Q: A tryptophan sits on a helix of the CinA C-terminal domain-containing protein, in a site that also takes in a strand and nearby loops. A 66-residue minibinder is modelled against it.

Target: MVERLGDDYFGRDGETLERVVGRMLAQRSLMVSVAESCTGGLVGHRITSIPGSSAYFERGVMVYTNRAKHELLGVPEEVLRAHGAVSGQCAEAMVRGVCRLGGSACGLAVTGIAGPDGGTPTKPVGTVWVGVAVNSQAAAHHFLFDGDRAAVKWQSAQAALDLLRRALLASR

Starting binder: QLDNYPIFEKDGDYVLLLAKVNDDPDVIRVKQFKISKKDPEKIEEAEKYLDDEQKEILDELLEKLQ

What are its variants judged on?

A: Structures and binding outcomes alike are computed, not measured. Each trial mutates the template, the best binder so far.

Q: Do F8Q and I28Y make a better or a worse binder?

A: A far worse one, as predicted. Binder residue 8, in the first strand, still only grazes target F10. Loop residue 28 keeps its backbone hydrogen bonds to target H142 and L144 and its packing on F143. The contacts don't explain the drop.

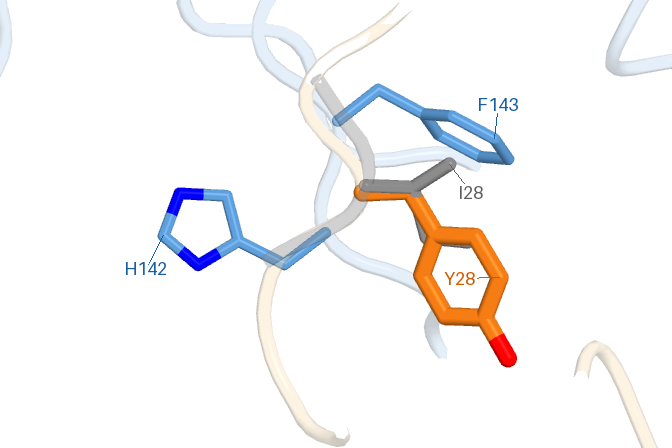
I28Y beside target H142 and F143, with the old side chain gray, the new one orange and target residues blue. Throughout, dashed lines are the polar contacts of just the one model drawn; the text counts only contacts that most of the models share.

Q: Do Q54F and L61N improve predicted binding?

A: No, it is far worse. Both lie in the binder's second helix and go from no steady contact to brushing target D8 and G11, respectively. Binder K64 loses its salt bridge to target D13, perhaps because the helix sits differently.

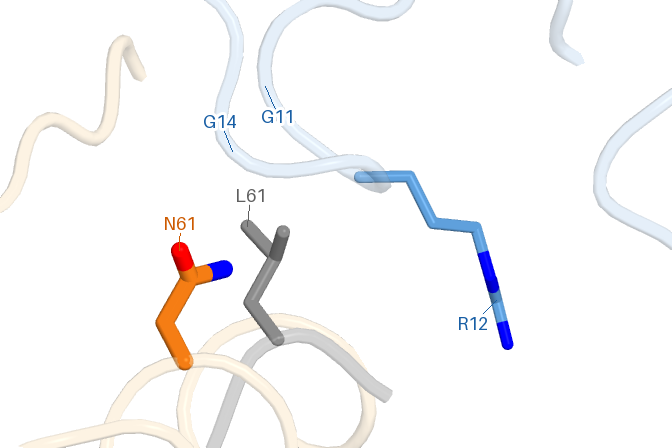
L61N with target G11, R12 and G14.

Q: In a word or two, what is the predicted effect of L18I with Q54K?

A: Steep decline. From the second strand, binder L18 packs on target W154, Q155 and Q158, but isoleucine reaches only Q158. K54 gains a salt bridge to target D8, which apparently cannot offset losses that include hydrogen bonds from binder E9 to target Q158 and binder V30 to target L144.

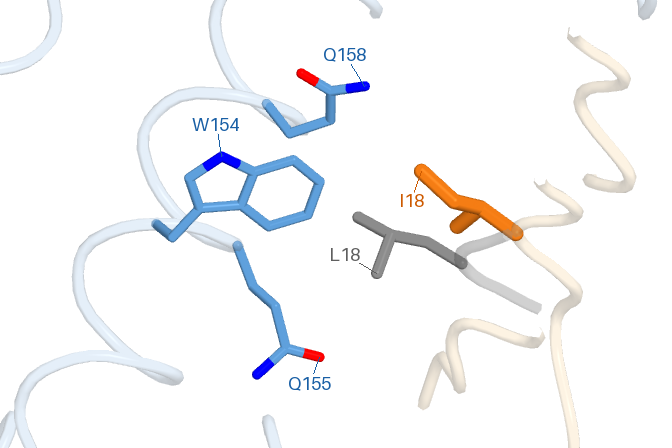
L18I with target W154, Q155 and Q158.

Q: Where does F8Q with E9L rank against the template?

A: Far below it in predicted binding. Binder E9 packs on target F10 and hydrogen-bonds to Q158, a bond leucine's side chain cannot make. The pose shifts, neither mutated residue holds a steady contact, and binder I7 leaves target F10 and D162.

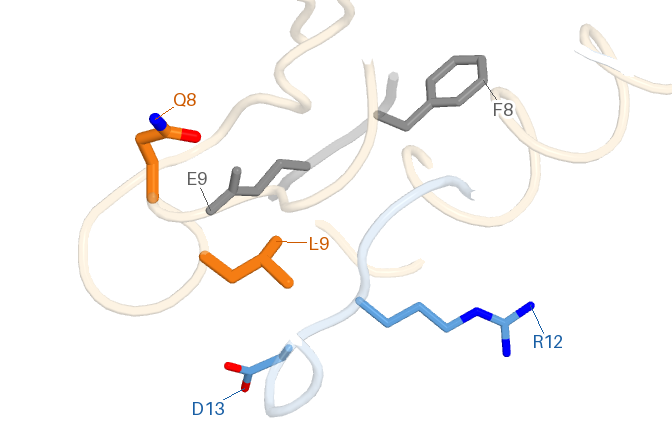
E9L and F8Q near target R12 and D13, with the old binder laid onto the new pose.

Q: Is the binder better or worse with I7T, E9S and D26E?

A: Worse, by prediction. T7 keeps isoleucine's packing on target F10 and D162 and adds hydrogen bonds to D162 and R166. The shorter S9 loses the bond to target Q158, while loop residue 26 still just skims target H142. Extra hydrogen bonds need not mean a net gain.

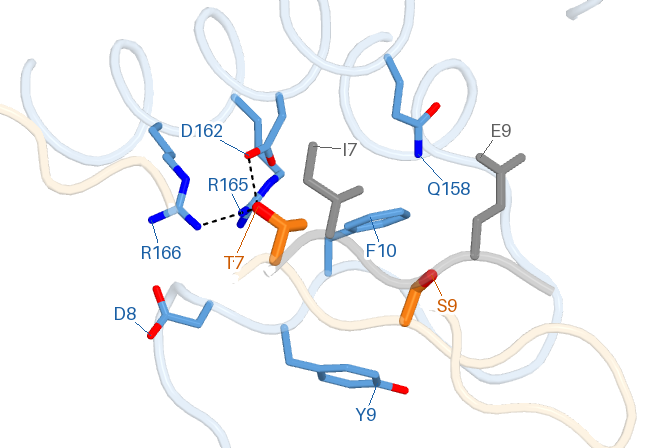
I7T and E9S with target D8, Y9, F10, Q158, D162, R165 and R166.

Q: Do P6S and L16R make it a better binder?

A: Yes, the prediction improves, and both mutations enter the template. Binder P6 hardly meets target D8 and R166, whereas serine hydrogen-bonds to D8 and, through backbone, to R166. Binder F8 also gains a backbone bond to target D8, so removing proline may free the first strand to pair. R16 packs on target W154, as leucine does.

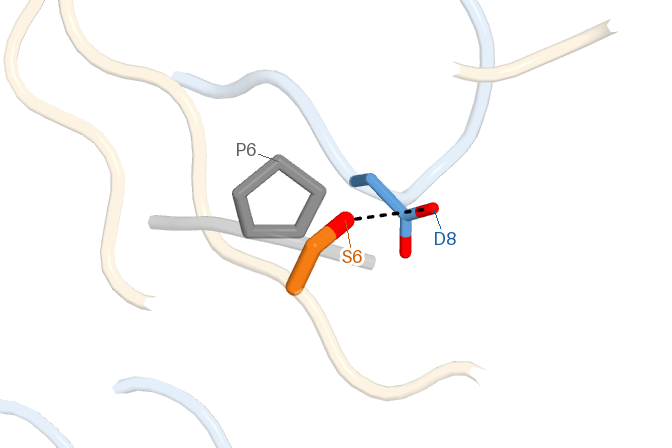
P6S with target D8.

Q: Briefly, what do V27S and V30Y do to predicted binding?

A: A sharp decline, with no reliable pose. In the template, binder V27 rests on target H142, while V30, in the third strand, packs on target F143 and F145 and pairs its backbone with L144. Tyrosine may be too bulky there, though serine could also cost packing.

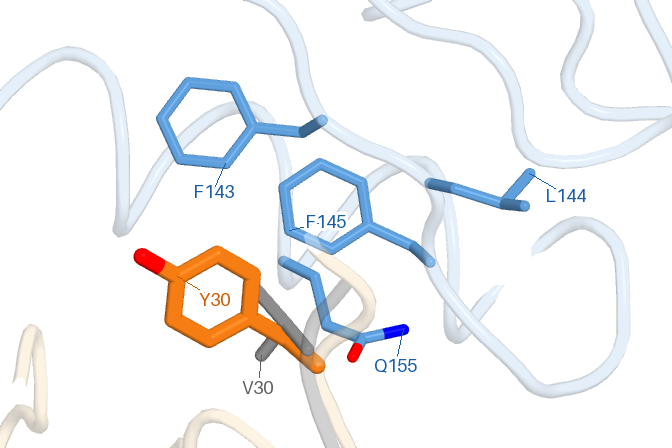
V30Y with target F143, L144, F145 and Q155.

Q: How does D26E with V30T rank?

A: Level with the template in predicted binding, so neither is kept. Threonine, shaped much like valine, preserves the backbone bond to target L144 and the packing on F145, and trades F143 for a hydrogen bond to Q155. Binder residue 26 remains marginal to target H142.

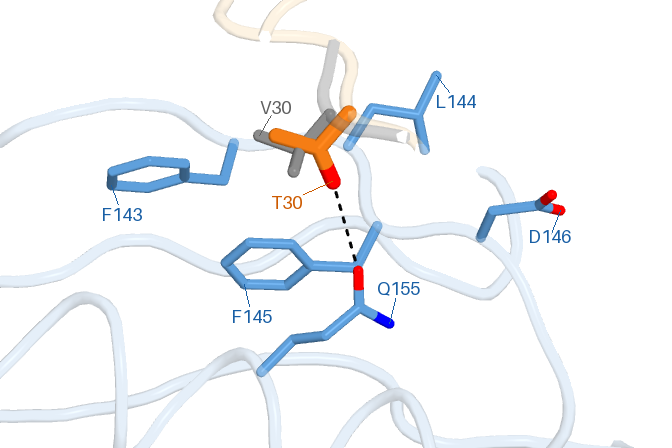
V30T with target F143, L144, F145, D146 and Q155.

Q: Better or worse with L2Y and I7K?

A: Worse, as modelled. Binder loop residue 2 moves from target H141 to F143, L163 and R166. K7 abandons isoleucine's packing on target F10 and D162 for D8, and binder Y5 loses target D162 and R166. Lysine's charged tip may suit that spot poorly.

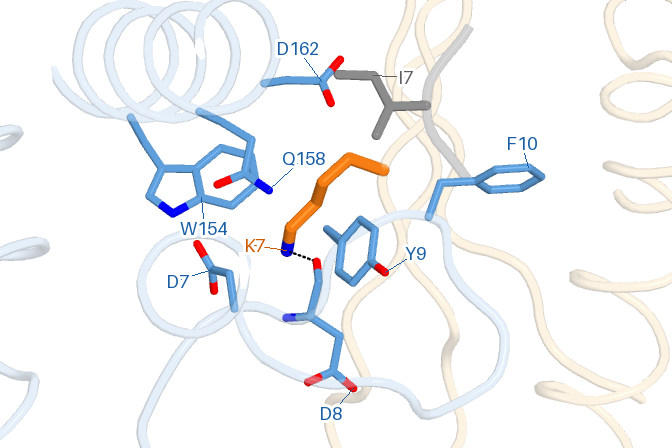
I7K with target D7, D8, Y9, F10, W154, Q158 and D162.

Q: Do L18N, I28P and Q32E give a better binder?

A: Yes, a better one is predicted, and all three join the template. N18 exchanges packing on target W154 and Q158 for a hydrogen bond to Q158, a natural match of amides. P28, lacking a backbone NH, gives up the bond to target H142 but keeps F143 and L144. E32, in the third strand, only brushes the target helix around W154. The pose shifts, bringing binder L2 onto target F143 and R166, and no single mutation can claim the gain.

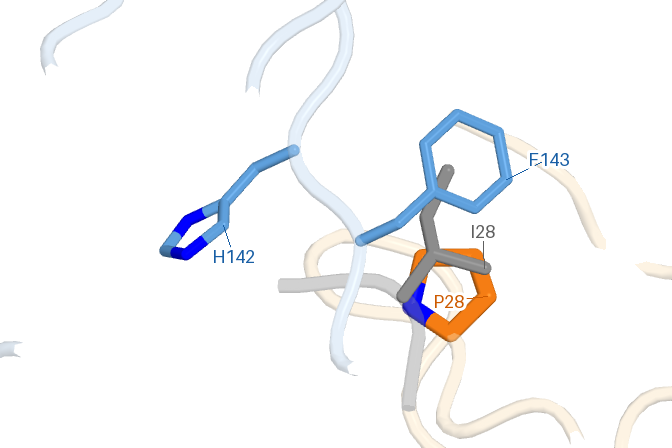
I28P with target H142 and F143.

Q: What is the short verdict on F8I, R29E and V30A?

A: A large predicted decline, with no dependable pose. In the template, binder F8 pairs with target F10 and packs on G11, and binder R29 forms a salt bridge with target D146. Glutamate could repel D146, and alanine may be too small to cover target F143 and F145 as valine does.

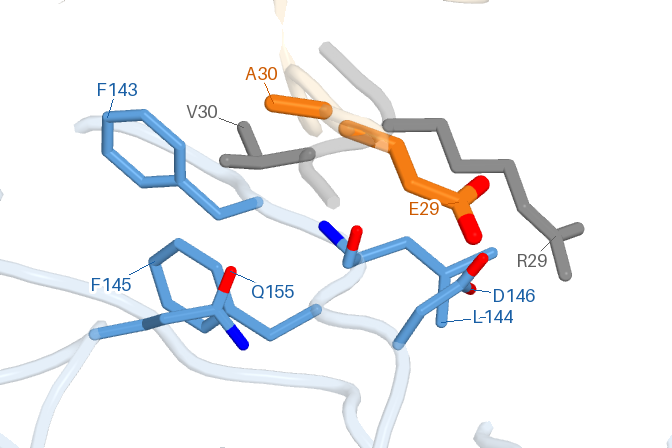
V30A and R29E with target F143, L144, F145, D146 and Q155, the variant laid onto the earlier design's pose.

Q: Where do I7M, E9N and V30H place the binder?

A: Far below the template in the predictions, without a trustworthy pose. Binder I7 packs on target L17, Q158 and D162 in the template, and binder E9 bonds to Q158, despite the like charge of target E18 nearby. Histidine may crowd valine's place beside target F143 and F145, but any of the three could be responsible.

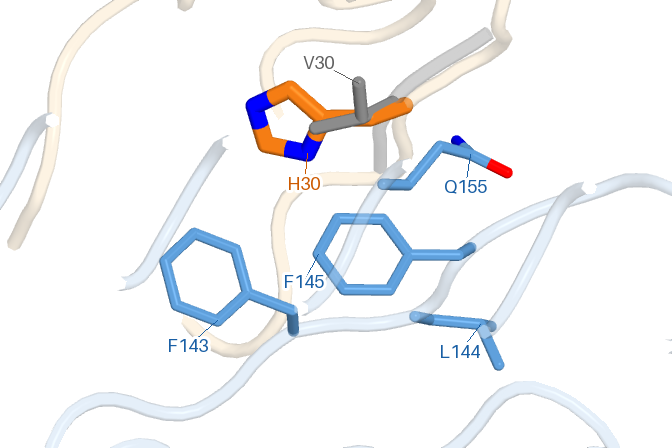
V30H with target F143, L144, F145 and Q155.

Q: Do L2I and Q54E leave it better or worse?

A: Worse, by prediction. I2 keeps target F143 and L163 but swaps R166 for H141, and residue 54 loses its packing on target Y9. Binder Y5 and S6 lose hydrogen bonds to the backbones of target A159 and F10, suggesting a less well seated first strand.

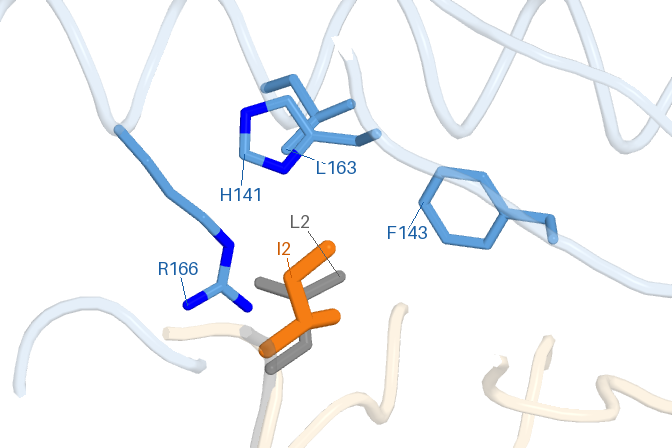
L2I with target H141, F143, L163 and R166.

Q: Is it a better binder with I43R and Q54E?

A: No, predicted binding is about the same, and the template stays. Residue 43, in the binder's first helix, has no steady target contact either way. E54 packs on target Y9 as glutamine does, though binder N18 loses its bond to target Q158. This hints that L2I is the costlier mutation in the previous trial.

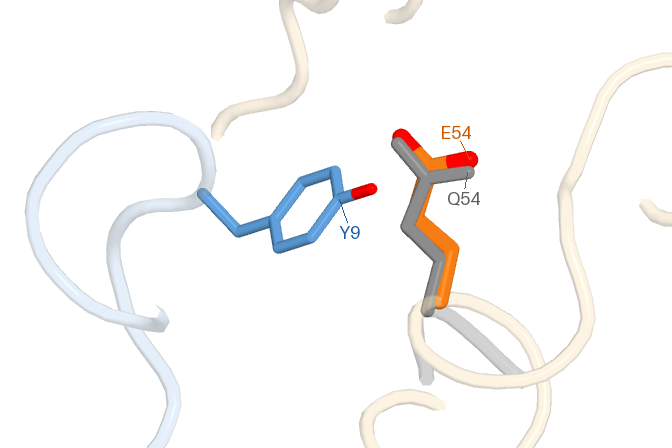
Q54E with target Y9.

Q: What is predicted for I7T with F8L?

A: Decline. T7 gains target Y9 and a hydrogen bond to Q158 but leaves the hydrophobic L17. Binder residue 8 switches its backbone bonding from target F10 to Y9 and G11, and binder S6 from F10 to Y9. The strand seems to pair in a less favorable register.

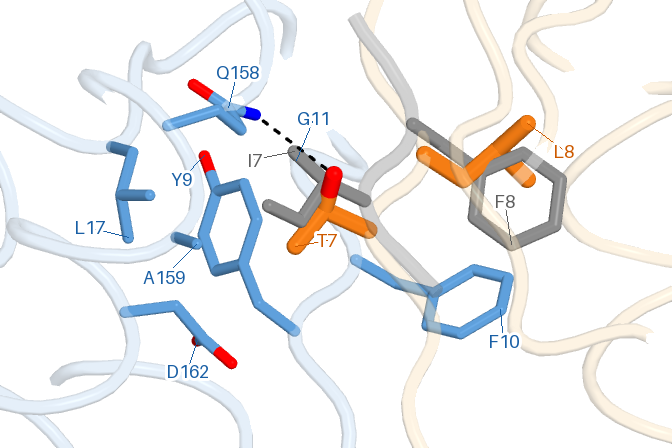
I7T and F8L with target Y9, F10, G11, L17, Q158, A159 and D162.

Q: How does D13E with Q54E rank?

A: Level with the template in predicted binding, so neither is carried forward. Binder loop residue 13 has no steady contact before or after. E54 loosens its hold on target Y9, whose hydrogen bond passes from binder D51 to E53, possibly an even trade.

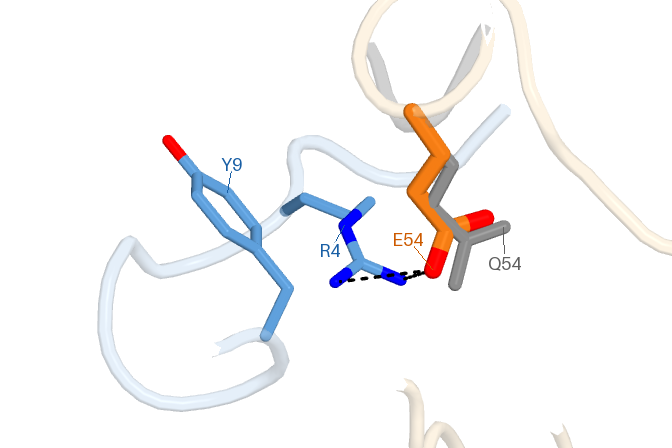
Q54E with target R4 and Y9.

Q: Which design comes out best overall?

A: The one carrying P6S, L16R, L18N, I28P and Q32E. It has a confidently modelled interface and is predicted to bind far better than the start.

Final binder: QLDNYSIFEKDGDYVRLNAKVNDDPDVPRVKEFKISKKDPEKIEEAEKYLDDEQKEILDELLEKLQ

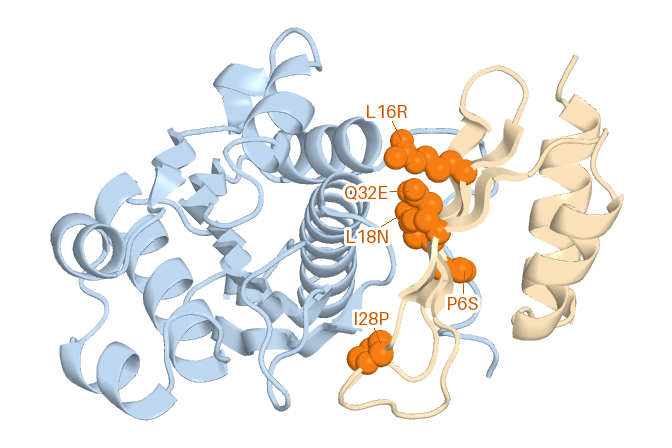
The final complex, with the target pale blue, the binder pale orange and side chains that differ from the start as orange spheres.

Q: What does this target want from a binder?

A: The predictions favor backbone pairing on two sides: binder S6 and F8 with target F10, and binder P28 and V30 with target L144 and D146. Position 30 seems to need a compact, branched side chain against target F145, either valine or threonine. Variants with tyrosine, histidine or alanine there have no reliable pose.

On the target helix, they favor binder L2 against L163 and R166, Y5 against A159 and D162, and I7 between D162 and target L17. Binder E9 and N18 offer polar partners for target Q158, and binder R16 lies on W154. Charges match elsewhere, with binder R29 meeting target D146, and binder E56 and E60 meeting target R12.

Replacing L2, I7, F8 or E9 looks best avoided, since every such variant ranks lower, although always with other mutations alongside. Substitutions at binder positions 13, 26 and 43, at or beyond the edge of the interface, bring no predicted gain.